# Tuning a minibinder against a PPOX class oxidoreductase

The starting design is a 66-residue minibinder that lays two helices against a PPOX class F420-dependent oxidoreductase from Actinomycetota. All structures and binding effects described here are computed, not measured.

Target: MADKKMNVADAQYISFTSFRQDGSAASTPVWVVPFRSGYAFTSDDTSFKVKRIAKNPRARIAPSTFRGVVAEGAEVLEGTAELLRGDDFKAVEKLIKRKYWLGWYLAIVPSQFFARFKMESAPGSVAILVVPDRGE

Starting binder: SLLALILILFHLFIFKTIREEEEKFKEKYGGEANEEEIEEFDDHLKDVVQAAFSEFVPIVLFVLSQ

Modelled complex:
Amino acid sequence: MADKKMNVADAQYISFTSFRQDGSAASTPVWVVPFRSGYAFTSDDTSFKVKRIAKNPRARIAPSTFRGVVAEGAEVLEGTAELLRGDDFKAVEKLIKRKYWLGWYLAIVPSQFFARFKMESAPGSVAILVVPDRGE
Amino acid sequence: SLLALILILFHLFIFKTIREEEEKFKEKYGGEANEEEIEEFDDHLKDVVQAAFSEFVPIVLFVLSQ
């Protein structure tokens, strides 16, 4: 079970790690698509991960469960995150919808989660692109 | 009906996921979290719940293929 999706390129979810001002890591599971020379996902532009990346663009990604649990032996990529807006955001959003179409619609529809998620996900969303360091 | 069962299991799965994340947060802070720590947890929980919705896609497709 833990070995099914060991490469970021093949992962259903990744653990995205960003770093607080004190150097401590904050990790969270995200949907992911290949984009340009790296991997991208969408986020609310007011999220903590976006705030952290704005101050420190260091990032780490690894295949994970939907809860963010990374299996022993999974590929771990260190890299640099950048924020994408406008047309680049829309390009990533389209790829996310394509990969996760049923999950995406399920996340939008249930009204019982509305106050916690949809209002905080108001128009202002960004994409985060993680470009792995080249480790040749 | 089969759809009703899927919806019930989906809701139970999501609530179980939320409960478990809340327990982890409570253990980390012992109930003494400040406002920023609570906001950061809510932000993290949003990510986990969003990802969890994708866990039901293969289950729905498998059931519909029966």

Helix 1 touches target F66, R67 and F113. Helix 2 supplies most of the interface: its acidic early turns meet target R20, F48, K49 and R52, and its later turns cover a largely hydrophobic surface including Y13, P29, W31 and F66. This design is the first running best.

## E20L/A51M/V57A

Binder E20 forms a salt bridge with target R67, A51 touches target Y13 and F66, and V57 meets target L102. What does mutating all three do?

The mutant is predicted to strengthen binding and becomes the running best. L20 and A57 keep their partners, without the salt bridge. M51 loses a backbone hydrogen bond to target Y13 but also reaches P29, V30 and W31. Its long, flexible side chain may fill this hydrophobic patch better, though its contribution is not isolated.

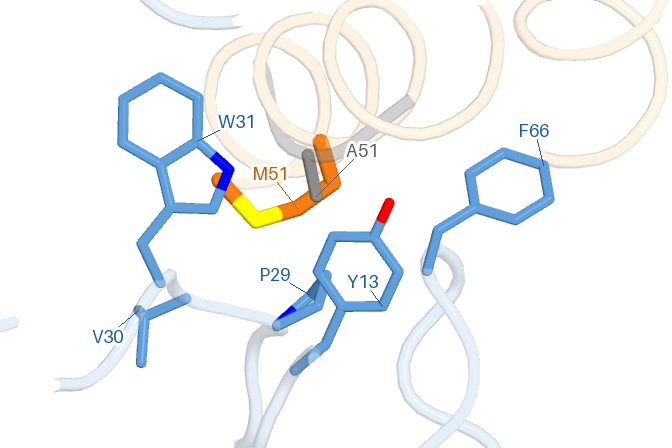
A51M, old side chain gray and new orange, with target Y13, P29, V30, W31 and F66 in blue. These views use one predicted model apiece and draw its polar contacts as dashes; the text counts only contacts that most of the models share.

## F13I/S54N

Binder F13 rests on target F66, while S54 touches target Y13 and hydrogen-bonds to W31. How do isoleucine and asparagine compare?

They are predicted to weaken binding. The pose shifts, and N54 retains only packing against target W31. Losing a hydrogen bond there without replacement may contribute.

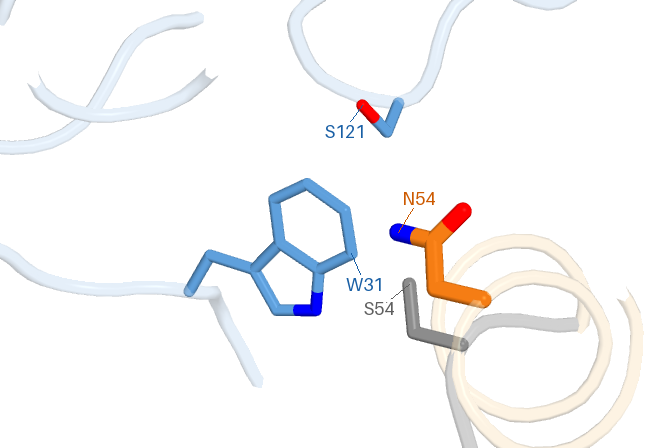
S54N near target W31 and S121, with the old binder overlaid on the new pose.

## E21S/L45I

Binder E21 pairs with target R67, and L45 lies against target F117. What happens with serine and isoleucine?

Predicted binding weakens sharply. Neither new residue holds a steady contact, probably because serine lacks glutamate's charge and reach, and isoleucine branches differently from leucine.

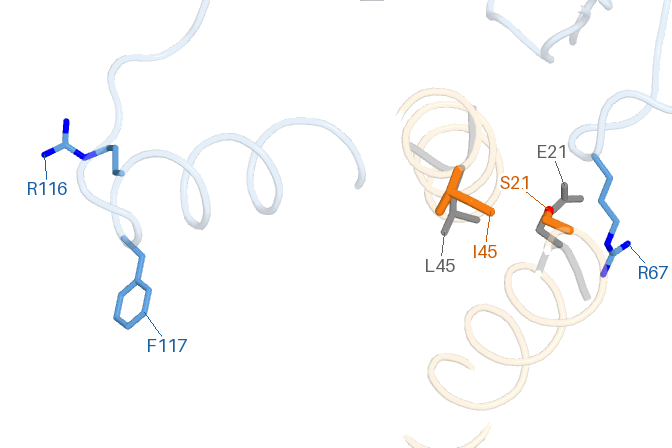
E21S/L45I with target R67, R116 and F117.

## I18F/D42W

Binder I18 and D42 only graze target R116 and F117, respectively. What do aromatic rings do here?

This pair is predicted to weaken binding. Neither ring settles against the target, so the added bulk apparently buys no packing.

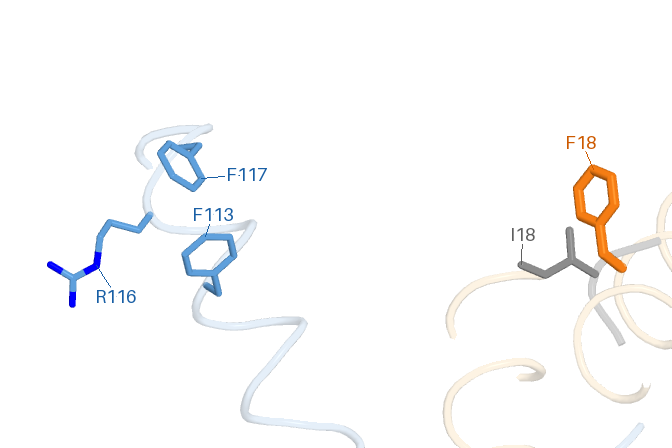
I18F with target F113, R116 and F117.

## D43P/K46D

Binder D43 touches target S47 and hydrogen-bonds to the F48 backbone, while K46 pairs with target D44. How do proline and aspartate fare?

Binding is predicted to weaken greatly, and no reliable pose emerges. Proline may distort helix 2, and D46 could repel target D44.

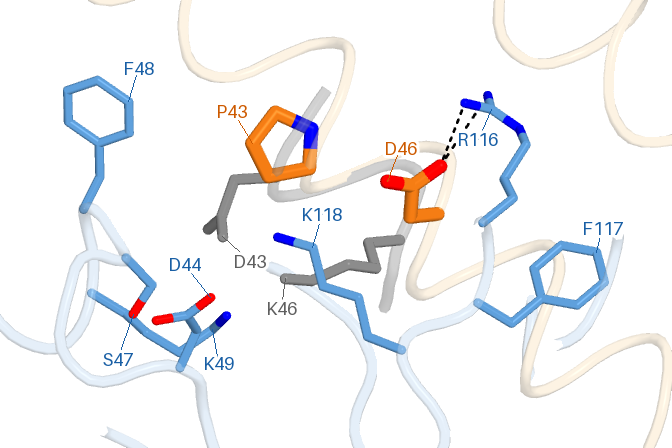
D43P/K46D with target D44, S47, F48 and their neighbors.

## A52L/L61I

Binder A52 sits against target F66, and L61 against target L102. What follows from changing these hydrophobic shapes?

The mutant is predicted to weaken binding substantially. I61 loses its contact. L52 still meets target F66, but helix 1 rearranges its contacts with target R67, losing a salt bridge, perhaps through crowding.

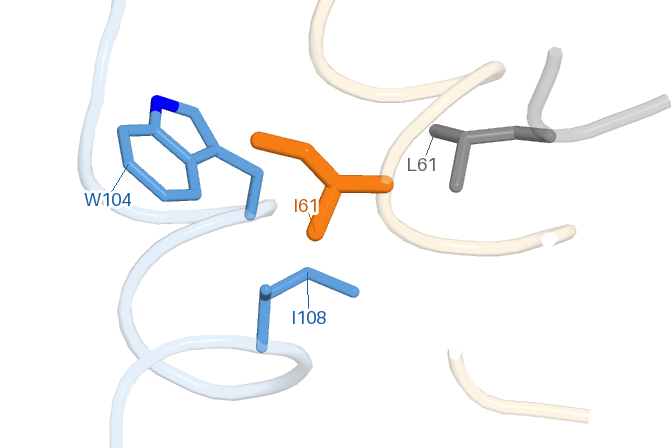
L61I near target W104 and I108, with the old binder overlaid on the new pose.

## E22Y/D43S/D47P

Binder E22 pairs with target R116, D43 holds the target F48 backbone, and D47 bonds to target T28 and K49. What if all three acids change?

Predicted binding falls steeply, leaving the placement uncertain. Lost charge pairing and a mid-helix proline are both plausible causes.

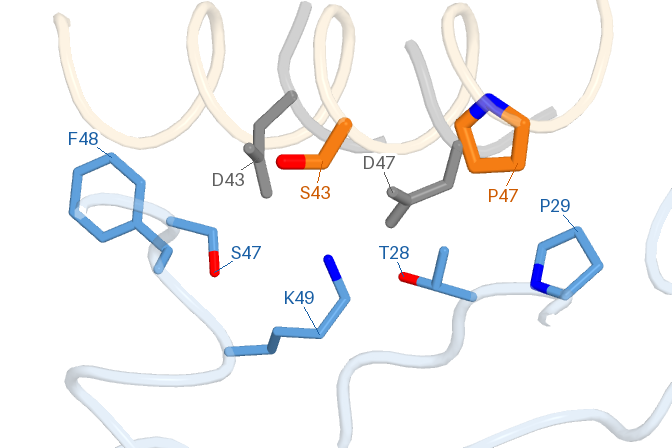
D43S/D47P with target T28, P29, S47, F48 and K49.

## E36R/E40A

Both binder glutamates touch target F48, and E40 also bridges to target R20 and R52. What do arginine and alanine bring?

They are predicted to weaken binding severely, with no dependable pose. Removing acids and adding a positive charge probably suits this basic patch poorly.

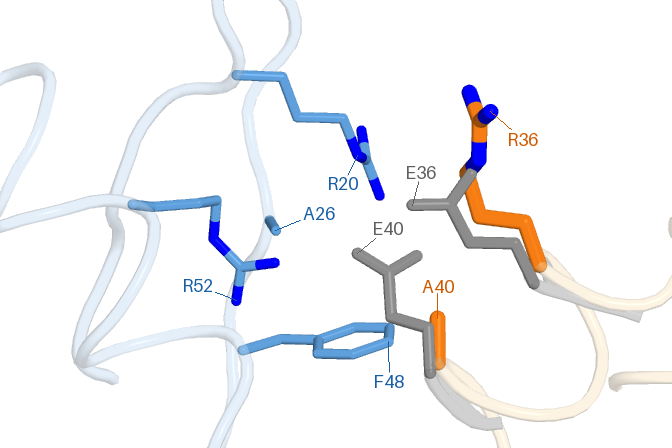
E36R/E40A with target R20, A26, F48 and R52.

## E36K/D47M

Binder E36 leans on target F48, while D47 hydrogen-bonds to target T28 and pairs with K49. How does this mutant compare?

Its predicted binding is far weaker. K36 still touches target F48, but M47 only brushes its neighbors, suggesting that aspartate's polar bonds matter.

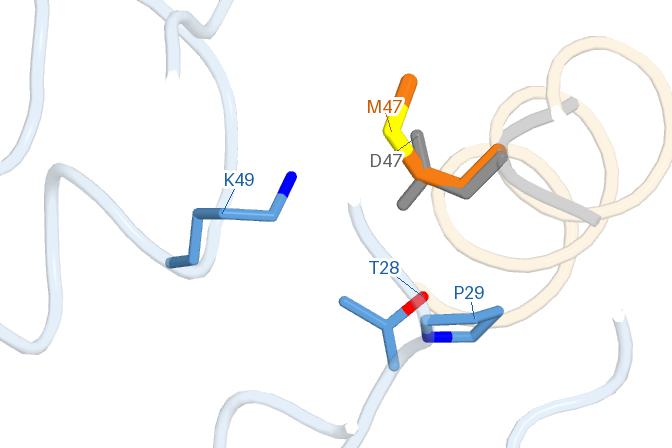
D47M with target T28, P29 and K49.

## E39D/L45I/S54A

Binder E39 touches target F48, L45 meets target F117, and S54 hydrogen-bonds to target W31. What do these conservative mutations do?

Together they are predicted to weaken binding. D39 and A54 keep their packing, but the hydrogen bond disappears and I45 disengages. Either loss could contribute.

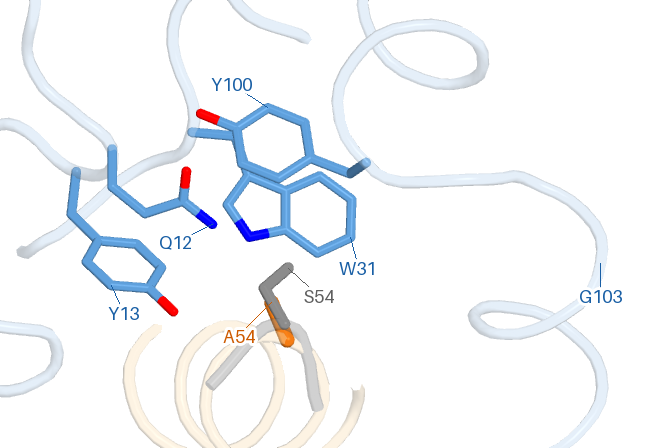
S54A with target Q12, Y13, W31, Y100 and G103.

## E36Y/F53A

Binder E36 contacts target F48, and F53 spans target L106, A107 and F114. What if one position gains a ring and the other loses one?

The exchange is predicted to strengthen binding and is carried forward. Y36 touches target F48, while A53 keeps target L106 and A107. A small residue may let the helix sit more comfortably, but the contacts alone do not explain the gain.

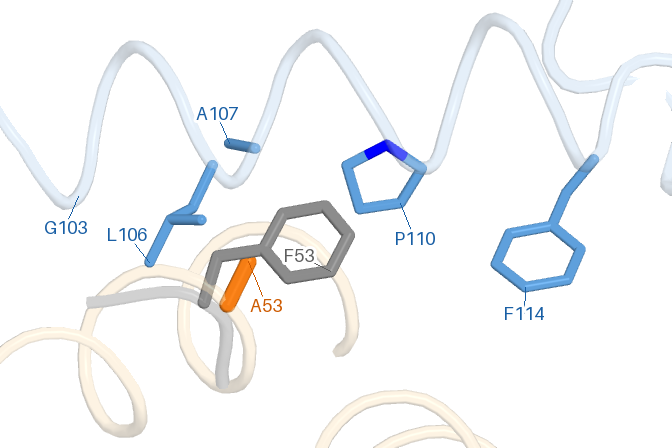
F53A with target G103, L106, A107, P110 and F114.

## A52N/A53V

Binder A52 faces target F66, and A53 faces target L106 and A107. How do larger side chains fare?

They are predicted to weaken binding markedly. Both keep their partners, yet binder L20 and E21 lose their hold on target R67. The extra volume may displace the helices.

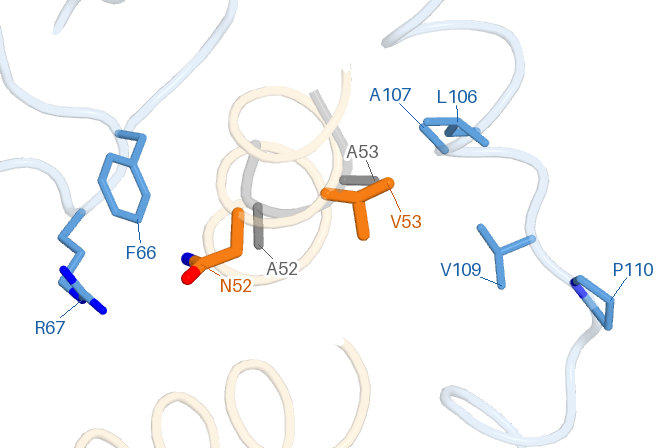
A52N/A53V with target F66, R67, L106, A107, V109 and P110.

## E39D/A52M

Binder E39 touches target F48, and A52 touches target F66. What comes of shortening one and lengthening the other?

Much weaker binding is predicted, although both contacts persist and offer no clear explanation. Leucine, asparagine and methionine at binder position 52 have each accompanied large losses, suggesting limited room.

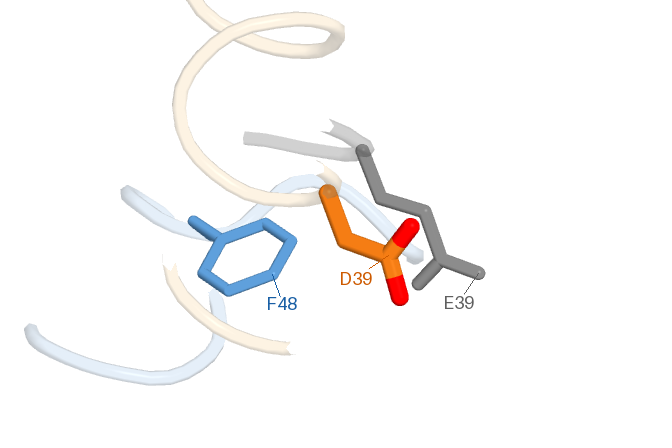
E39D with target F48.

## K24D/S54D

Binder K24 lies near the similarly charged target R67, while S54 contacts target Y13 and W31. What does aspartate do at both sites?

This mutant is predicted to strengthen binding and becomes the running best. D24 replaces likely repulsion with a salt bridge to target R67. D54 trades the hydrogen bond to target W31 for bonds to Q12 and Y13, and adds packing against target Y100 and G103. Either mutation could supply the gain.

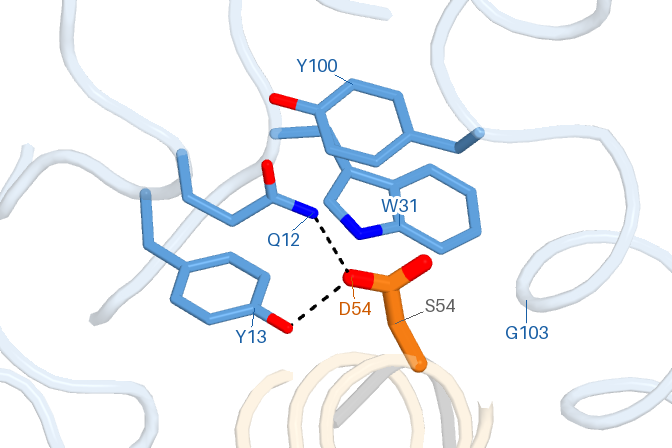
S54D with target Q12, Y13, W31, Y100 and G103.

## I18M/M51K/D54K

Binder I18 now touches target F117, M51 covers the patch around target W31, and D54 bonds to target Q12 and Y13. How do a methionine and two lysines compare?

Predicted binding drops heavily, and the binder cannot be placed reliably. Burying lysine charges among aromatic rings is a likely cost.

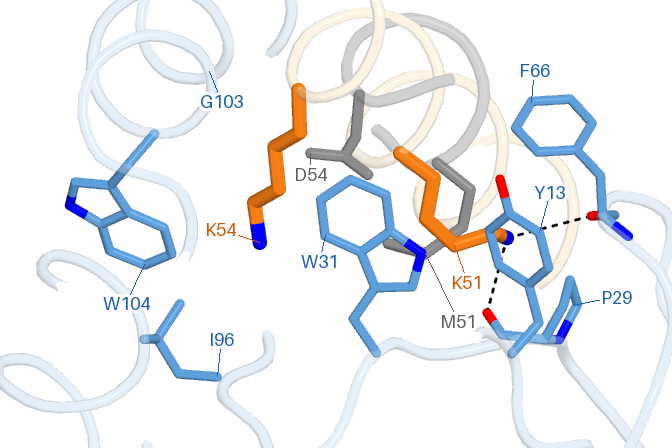
M51K/D54K with target Y13, P29, W31, F66 and their neighbors.

## V48A/A53L

Binder V48 rests on target P29, and A53 on target L106 and A107. What if bulk moves from the first site to the second?

The move is predicted to weaken binding greatly, without a trustworthy pose. A48 may leave a gap, or L53 may fit awkwardly, though the larger phenylalanine was accommodated earlier.

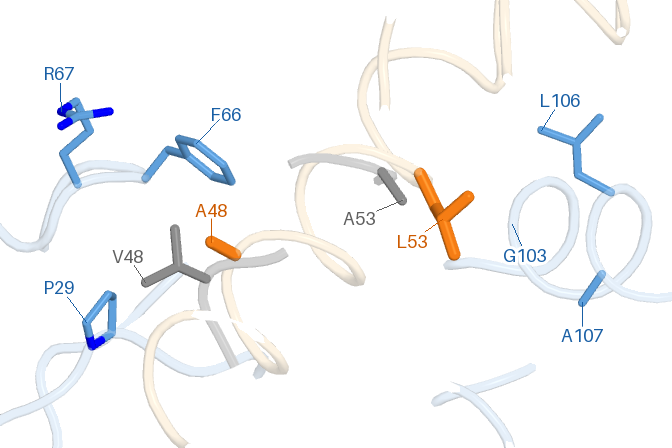
V48A/A53L with target P29, F66, R67, G103, L106 and A107.

## L45S/D47T

Binder L45 lies against target R116 and F117, while D47 bonds to target T28 and K49. What do small hydroxyl side chains do?

They are predicted to weaken binding. S45 loses steady contact, and T47 makes only a hydrogen bond to target K49, probably a poor substitute for the salt bridge.

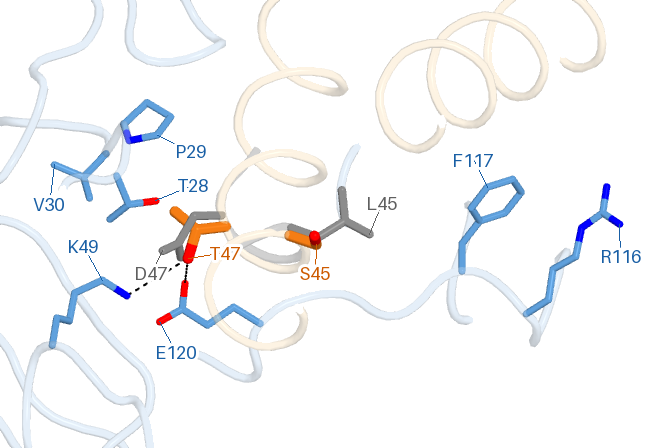
L45S/D47T with target T28, K49, R116, F117 and their neighbors.

## What this target wants from a binder

The best design carries E20L/K24D/E36Y/A51M/F53A/S54D/V57A. Its interface is confidently modelled, and it is predicted to bind far more strongly than the start.

Final binder: SLLALILILFHLFIFKTIRLEEEDFKEKYGGEANEYEIEEFDDHLKDVVQMAADEFAPIVLFVLSQ

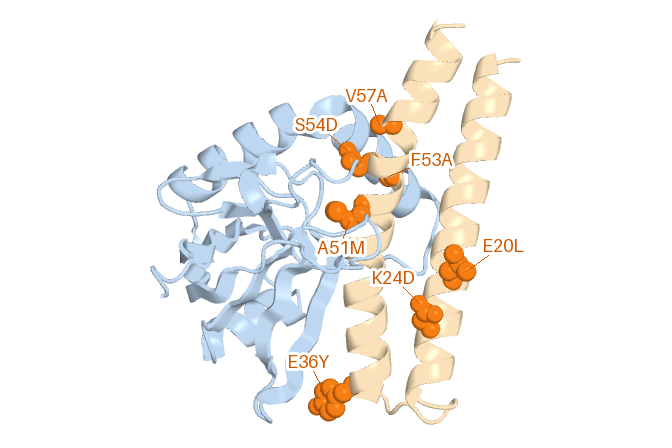
The final complex, target pale blue and binder pale orange, with mutated side chains as orange spheres.

Because mutations came in groups, preferences at single positions are inferences. The predictions favor acids facing the target's basic residues: binder E21 and D24 at target R67, E40 at target R20 and R52, and D47 at target K49. They also favor hydrogen bonds from binder D43 to the target F48 backbone and from D54 to target Q12 and Y13.

For packing, they favor a long hydrophobic residue at binder position 51, leucine at 45 against target F117, valine at 48 against target P29, and alanines at 52 and 53. They disfavor enlarging position 52, placing lysines at 51 and 54, putting proline in helix 2, and removing the acids at 40, 43 and 47.